The target is a bacterial stress-response A/B barrel domain-containing protein: MLRVDLNQQGVLLMLKHLVFFKFKETTGPADIERLAEGLGKLPEKIELIREFVFGRDIIHSDRSYDFALVSMFDDLEAMRAYQVHPDHQRVVAHVKEICSSVIAVDFEC

The starting nanobody, numbered sequentially rather than by an antibody scheme, is: QVQLVESGGGLVQPGRSLRLSCAASGYTIRYNAVAWYRQAPGKQRELVASISSDGDTKYADSVKGRFTISRDNGKNTVYLQMNSLKPEDTAVYYCNVKGLRYWGQGTQVTVSS

Folding the sequences together gives this model.
């Protein structure tokens, strides 16, 4: 059976990739600016990205993380190619320097 | 709610100028590349100009030297200065923020004697 991942309207399902970042106590405004700059450049450099929205948390509750990315790809193959892209890898290196926690959820929609 | 609103279009004679604006609300666009596209009746939407988050610009050959894209991140707005307009520039002009899936309504530019 070819694909069974269409929604009820016959639209091909895509992959949402959600990432939440918690910054280290030592992370300053310049580190966060560099993250936003690095992320903002990815859609123009990586054609596999279908949607790429990010920003800082505004609620600051006990359950809040500090920053989120919502992205969309055609499928898992596209997301895996994105993950190994050199421009993405440079952002990941910075994330490792400035974040104490990074969590993700991936789902079809 | 993210919105992109294009404005500044109109009816002008050949050789005149217009300045288009693309105002974004509900999202800070300073980190993104932004591009202007245009679509004439019966034709495919085509890229006109783009500006990176660092301010680097690119232009379609048909508009190079006549059009200038710029950004004012303080106003969350991107502009297209269109000089020496020609009848073939007649189209609806749209802006698009790279990475966002939103398009505005566009703004009509008509160049006719």
């Amino acid at each position: 059976m070819l694909r069974v991942d269409l929604n009820q309207q016959g639209v091909l399902l895509m992959l949402k990739h959600l990432v939440f970042f918690k910054f280290k106590e030592t992370t300053g405004p310049a580190d966060i600016e560099r993250l936003a700059e690095g992320l903002g450049k990815l859609p123009e450099k990586i054609e596999l990205i279908r949607e790429f929205v990010f920003g800082r948390d505004i609620i600051h509750s006990d359950r809040s993380y500090d920053f989120a990315l919502v992205s969309m790809f055609d499928d898992l193959e596209a997301m895996r190619a994105y993950q190994v892209h050199p421009d993405h890898q440079r952002v990941v290196a910075h994330v490792k320097e400035i974040c104490s926690s990074v969590i993700a959820v991936d789902f079809e929609c | 709610q993210v919105q992109l609103v294009e404005s500044g279009g109109g009816l002008v004679q050949p050789g005149r100028s217009l300045r288009l604006s693309c105002a974004a609300s509900g999202y800070t666009i300073r980190y993104n590349a932004v591009a202007w596209y245009r679509q004439a009746p019966g034709k495919q939407r085509e890229l006109v100009a783009s500006i990176s988050s660092d301010g680097d610009t690119k232009y379609a050959d048909s508009v190079k030297g006549r059009f200038t894209i710029s950004r004012d991140n303080g106003k969350n707005t991107v502009y297209l200065q269109m000089n020496s307009l020609k009848p073939e520039d007649t189209a609806v002009y749209y802006c698009n923020v790279k990475g966002l899936r939103y398009w505005g309504q566009g703004t009509q530019v008509t160049v006719s004697s």

All structures and changes in binding described here are computed predictions, and none has been measured.

The first step makes A33V in the binder's CDR1 and K98Q in CDR3. A33 rests against target E44, and K98 against target P43 and E44. The calculation strongly disfavors the pair, so the starting design remains the incumbent. The variant has no reliable placement on the target. Valine may crowd a tight spot, or the acidic E44 may suit lysine better than neutral glutamine.

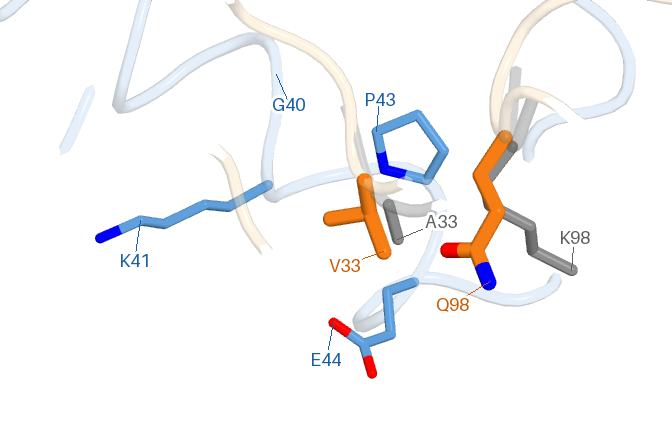
A33V and K98Q near target G40, K41, P43 and E44, with old side chains in gray, new ones in orange and target residues in blue. Throughout, dashed lines are the polar contacts of just the one model drawn; the discussion ignores those that don't recur across predictions.

Next come Y31T in CDR1 and S53N in CDR2. Y31 hydrogen-bonds to target E33 and packs against E33, A36, E37 and F54, while S53 only grazes target K41 and E44. This variant is also strongly disfavored, and its binding mode is uncertain. Threonine is probably too short to span the helix and strand that the tyrosine ring covers.

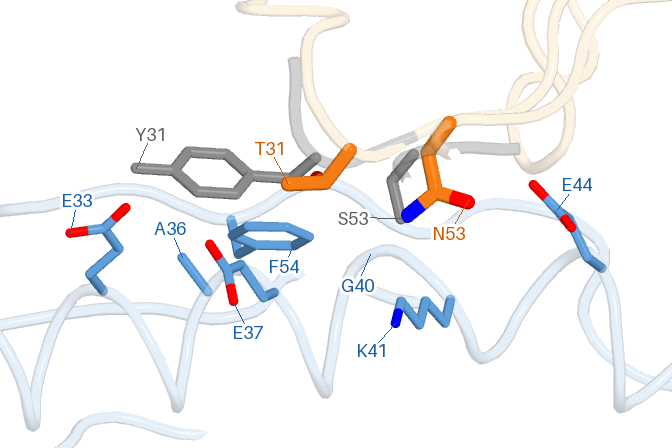
Y31T and S53N with target E33, A36, E37, K41, E44 and F54.

R30K and Y31L change both CDR1 residues that engage target E33, the arginine by a salt bridge and the tyrosine by a hydrogen bond. The pair is heavily disfavored, with no trustworthy complex to inspect. Lysine keeps the charge but has fewer hydrogen-bond donors, and leucine has no hydroxyl, so the hold on E33 may weaken from both sides.

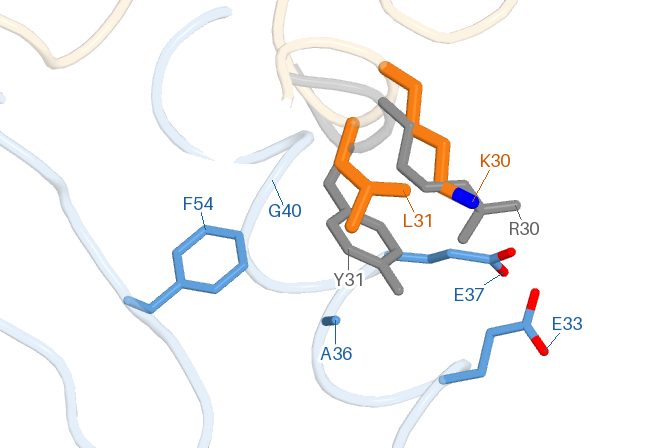
R30K and Y31L with target E33, A36, E37 and F54.

V34M in CDR1 and D56S in CDR2 replace residues that make no lasting contact with the target. The calculation strongly disfavors them. The new residues make none either, but binder Y27 loses its hydrogen bond to the backbone of target F54, and binder D54 loses its salt bridge with target K41. An indirect shift in the loops could be responsible.

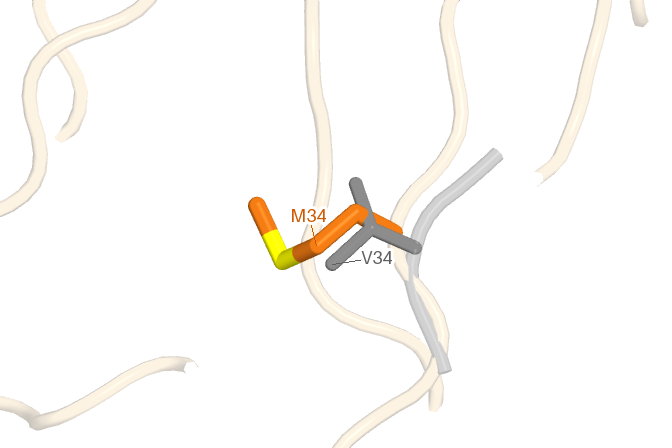
V34M, with no target residue close enough to be drawn.

The following step combines R30H, at the salt bridge to target E33, with S52H, at a CDR2 serine that brushes target E44. It is disfavored by a wide margin. H30 falls out of contact, and H52 is no more engaged than the serine. Histidine is shorter than arginine and mostly uncharged, which likely explains the lost bridge.

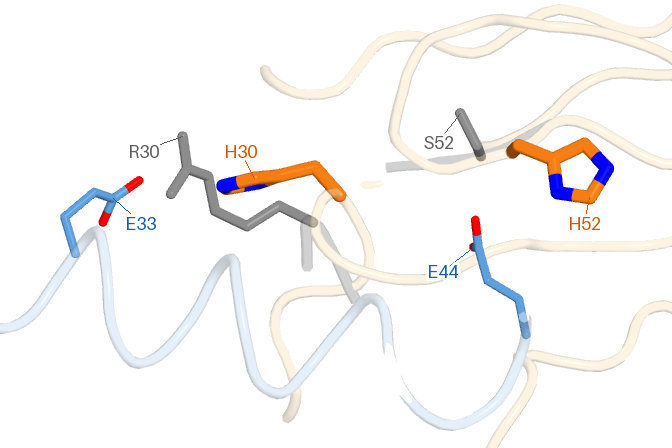
R30H and S52H with target E33 and E44.

Y31I replaces the ring lying across the target's helix, and G99Y replaces a CDR3 glycine whose backbone hydrogen-bonds to that of target F52. The calculation strongly disfavors this combination and cannot place it with confidence. Isoleucine lacks the ring's flat surface, and a bulky residue at 99 might hinder the close approach of the two backbones.

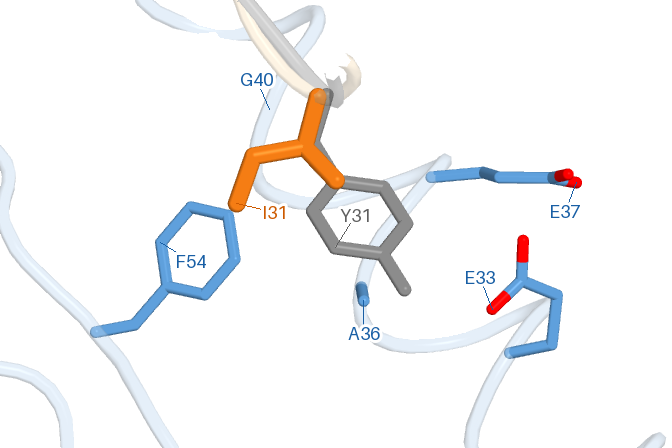
Y31I, laid onto the earlier design's pose, with target E33, A36, E37 and F54.

Y31R and A33Y put a positive charge in place of the ring beside target E33 and E37, and a ring in place of the methyl against target E44. The result is heavily disfavored, again without a dependable pose. Arginine might pair with the glutamates, but any such gain seems outweighed by lost aromatic packing or crowding at binder position 33.

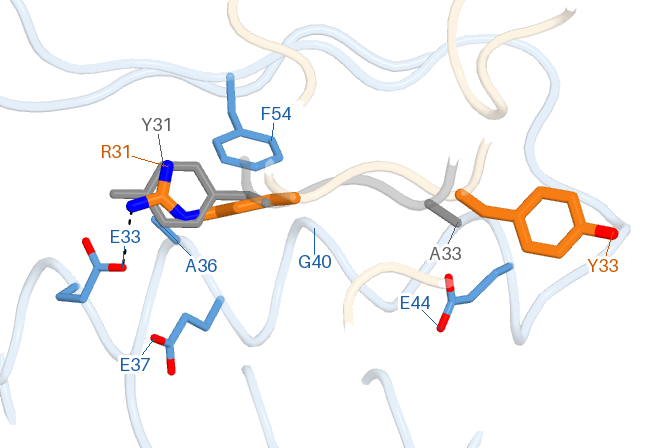
Y31R and A33Y with target E33, A36, E37, E44 and F54.

S53I alters the serine near target K41 and E44, and R101P alters a CDR3 arginine lying against target strand residues R50 and E51. The pair is disfavored by the calculation. I53 gains packing on target E37 and K41, while P101 touches only E51. Proline removes a positive charge and constrains the backbone, which may cost more than isoleucine adds.

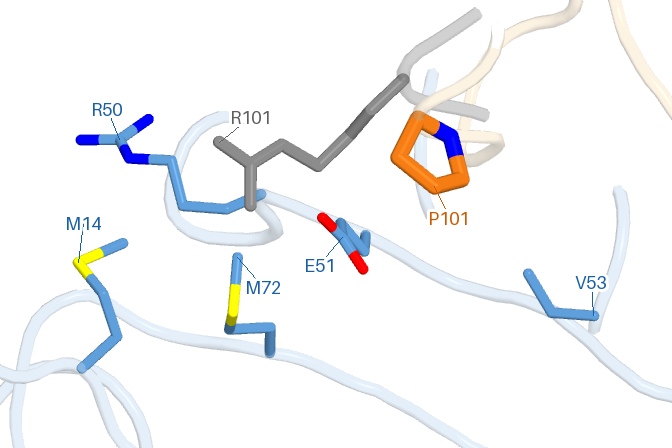
R101P with target R50, E51 and V53.

Two CDR1 substitutions follow, T28S and N32F. T28 has no steady contact, and N32 just reaches target G40. The calculation favors this variant, which becomes the incumbent. S28 stays off the target, whereas F32 packs against target G40, P43 and F54. Glycine's lack of a side chain probably leaves room for a ring between helix and strand, making N32F the likelier contributor, though it is not tested alone.

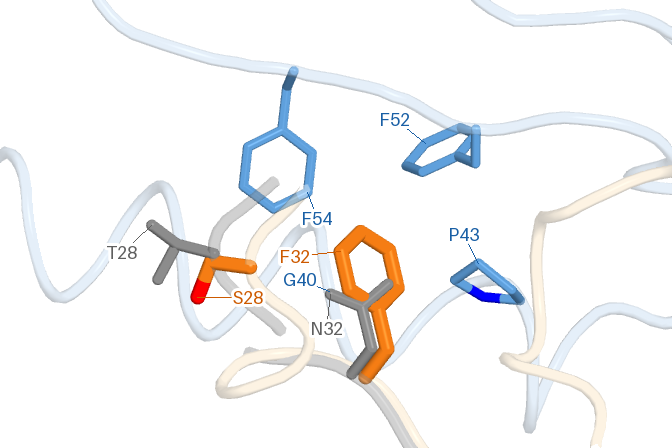
T28S and N32F with target G40, P43, F52 and F54.

On this background, S53Y enlarges the lightly touching CDR2 serine, and D54N neutralizes the aspartate paired with target K41. Together they are strongly disfavored. Y53 packs on K41, but N54 loses contact. Binder Y27 gains packing on target F54, and binder K98 a salt bridge with target E47, yet these apparently do not make up for the missing charge pair.

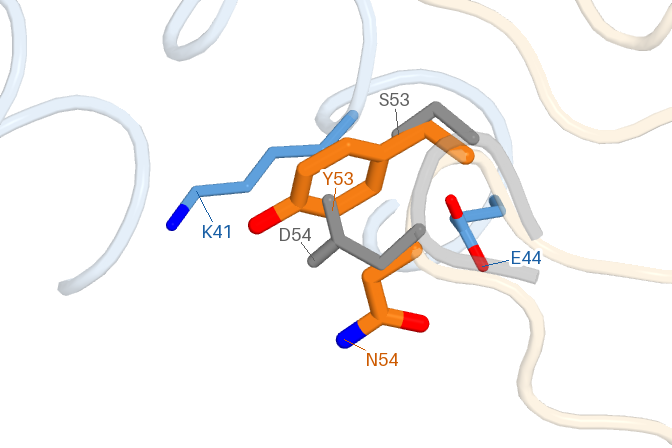
S53Y and D54N with target K41 and E44.

Y31R and F32T remove adjacent rings, one on target E33, A36 and E37, the other on G40 and P43, and both touching target F54. The calculation disfavors this by a large margin and yields no convincing complex. Two polar side chains are probably a poor cover for the nonpolar parts of this surface.

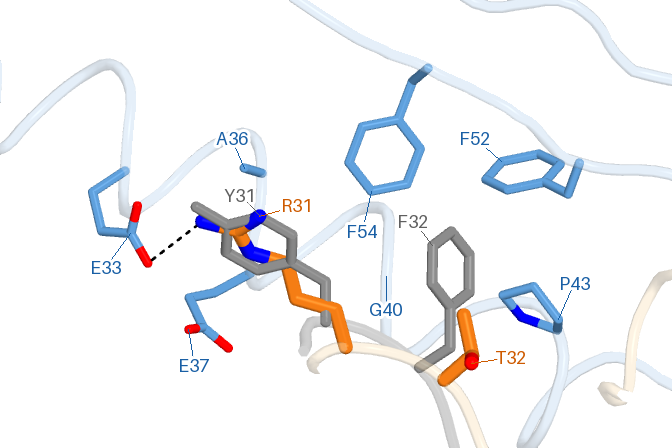
Y31R and F32T with target E33, A36, E37, G40, P43 and F54.

R30H is then paired with S53T, changing the partner of target E33 and the serine beside target K41 and E44. This step is disfavored. T53 packs on K41 and hydrogen-bonds to E44 through both backbone and side chain, and binder Y27 adds packing on target F54. H30 only skims E33, however, so the lost salt bridge may outweigh the additions.

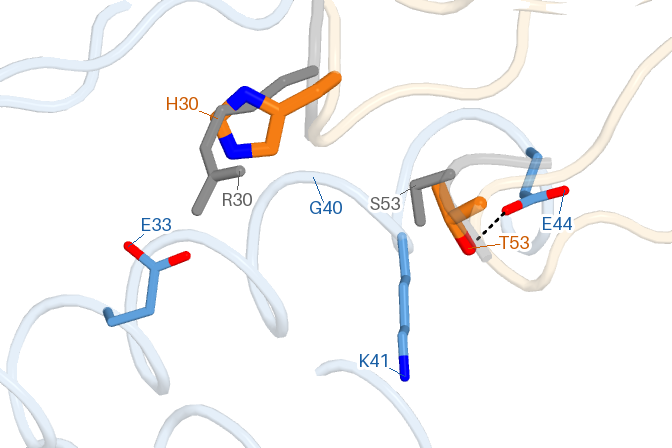
R30H and S53T with target E33, K41 and E44.

F32I replaces the ring on target G40, P43 and F54, and S52G strips the side chain that grazes target E44. The variant is strongly disfavored. I32 reaches only G40, and G52 touches nothing. Binder R101 gains a salt bridge with target E51, but binder Y27 and D54 lose their bonds to target F54 and K41. Hydrophobicity alone seems insufficient at 32, although glycine may also loosen CDR2.

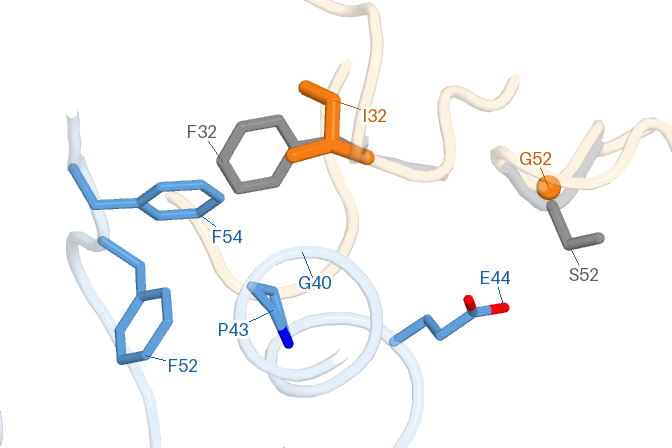
F32I and S52G with target G40, P43, E44 and F54.

F32Y adds a hydroxyl to that same ring, and S53Q lengthens the serine near target K41 and E44. The pair is favored by the calculation and is carried forward as the incumbent, along with S28. Y32 keeps the packing on target F54, gives up that on G40 and P43, and hydrogen-bonds to the backbone of target F52. Q53 packs on target E37 and K41 and hydrogen-bonds to the E37 backbone. Both appear to have the reach to satisfy exposed backbone groups, and their contributions cannot be separated.

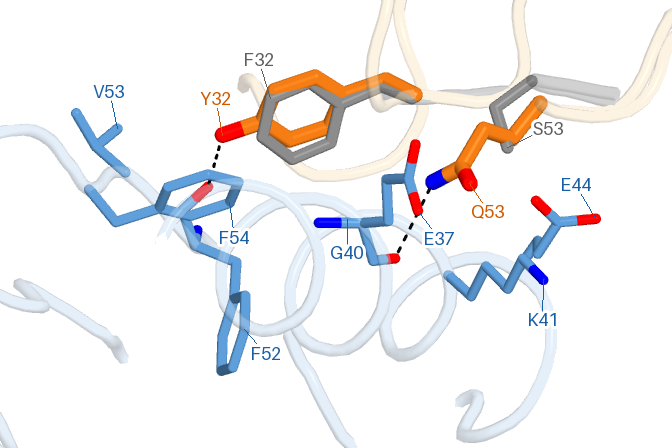
F32Y and S53Q with target E37, G40, K41, F52 and F54.

In the next step, Y27F removes the hydroxyl from a CDR1 tyrosine that packs on target V53 and bonds to the target F54 backbone. R101D reverses the charge against target E51. The calculation disfavors the pair. F27 merely brushes V53, and D101 leaves E51 for a faint contact with target R50, while binder R30 adds a salt bridge to target E37. The hydroxyl may anchor the ring, and E51 may repel aspartate.

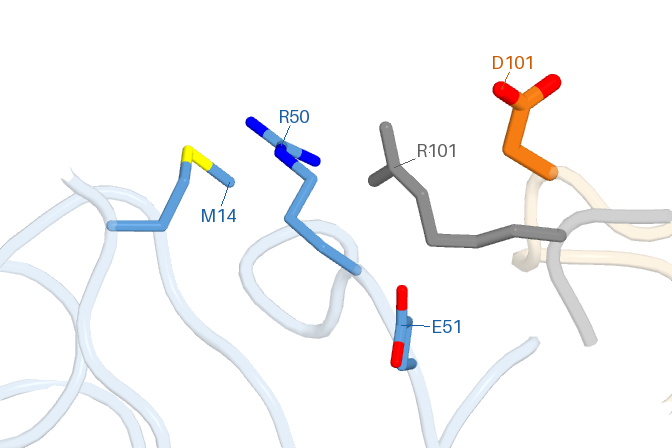
R101D with target M14, R50 and E51.

Y32W replaces the tyrosine bonded to the target F52 backbone, and Y102K replaces a CDR3 residue that lightly touches target E51. This variant is heavily disfavored. W32 still packs on target F54 but forms no hydrogen bond, and K102 makes no lasting contact. The indole probably cannot put a donor where the hydroxyl sits, though Y102 could also be supporting its loop.

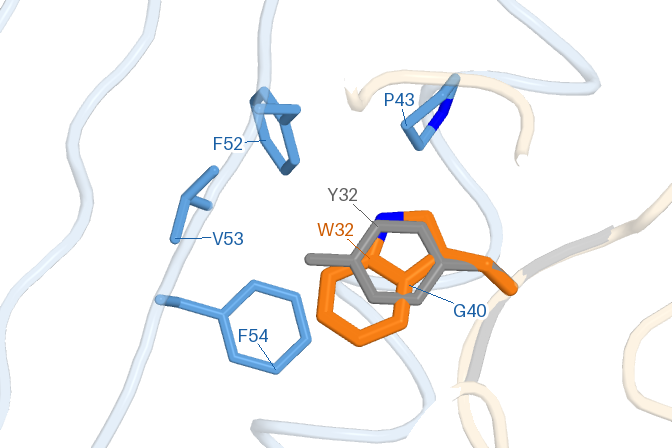
Y32W with target G40, P43, F52 and F54.

Y31F removes the hydroxyl that bonds to target E33, and S52L enlarges the serine next to target E44. The calculation strongly disfavors them. F31 retains the tyrosine's packing without the hydrogen bond, and L52 packs on E44, but binder D54 loses its salt bridge with target K41. The missing hydroxyl, a displaced CDR2 or both could account for the result.

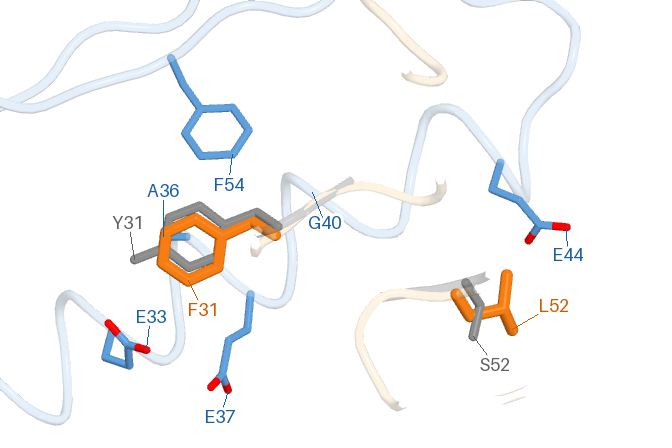
Y31F and S52L with target E33, A36, E37, E44 and F54.

R30H with Y31L changes both the salt bridge and the hydrogen bond to target E33. The combination is disfavored. Neither new residue holds E33, although L31 packs on target A36, E37 and F54. Binder Y32 gains packing on target P43, and binder Q53 a backbone hydrogen bond to target E44. Leucine thus appears able to cover part of the tyrosine's footprint on this background, while leaving the glutamate unpaired.

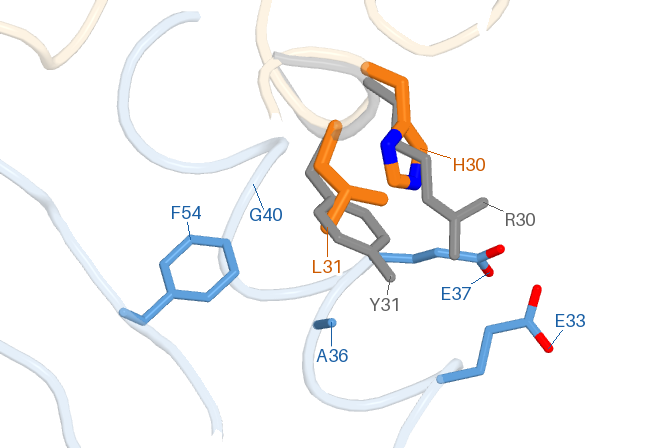
R30H and Y31L with target E33, A36, E37 and F54.

Y27E puts an acid in place of the ring on target V53 and F54, and A33R puts a long cation in place of the methyl on target E44. The pair is strongly disfavored by the calculation. R33 packs on E44 and forms a salt bridge with it, but E27 hardly touches V53 and loses the backbone bond. An exposed charge pair probably cannot repay that loss, and arginine's bulk may carry its own cost.

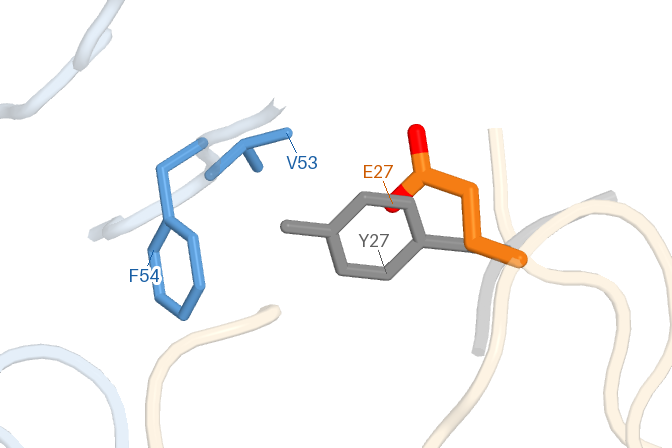
Y27E with target V53 and F54.

The best design overall carries T28S, N32Y and S53Q. The calculation strongly favors it over the start and models its interface with confidence: QVQLVESGGGLVQPGRSLRLSCAASGYSIRYYAVAWYRQAPGKQRELVASISQDGDTKYADSVKGRFTISRDNGKNTVYLQMNSLKPEDTAVYYCNVKGLRYWGQGTQVTVSS

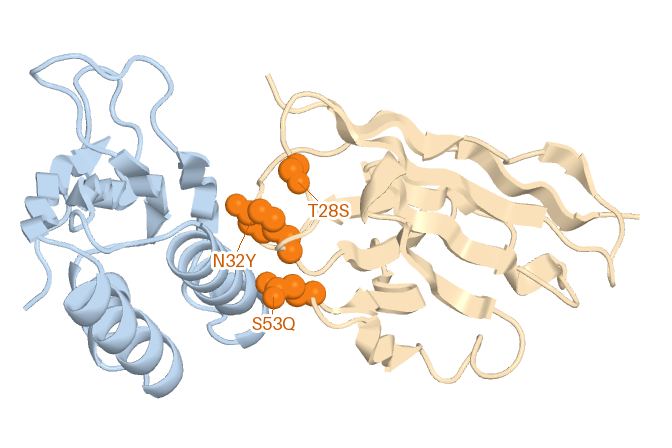
The final complex, with the target in pale blue, the binder in pale orange and the side chains that differ from the start as orange spheres.

The predictions favor a binder that spans the target's helical surface from E33 to E44 and the neighboring strand from E51 to F54. CDR1 carries much of the interface through tyrosines that both pack and hydrogen-bond: Y27 to the target F54 backbone, Y31 to target E33, and Y32 to the target F52 backbone. Phenylalanine also serves at 32. In CDR2, glutamine at 53 suits target E37 and K41. Opposite charges are preferred at the edges, with binder R30 facing target E33 and binder D54 facing target K41. The best design also keeps small binder residues at 33 and 52, glycine at 99 against the target strand, and K98 and R101 beside target E44 and E51.

The calculation weighs against variants that replace the CDR1 rings with aliphatic or charged side chains, drop the hydroxyl at 27 or 31, or break either salt bridge, even when new contacts appear elsewhere. Changes away from the interface can disturb it too. Because every step changes two residues, these preferences are inferences from paired substitutions.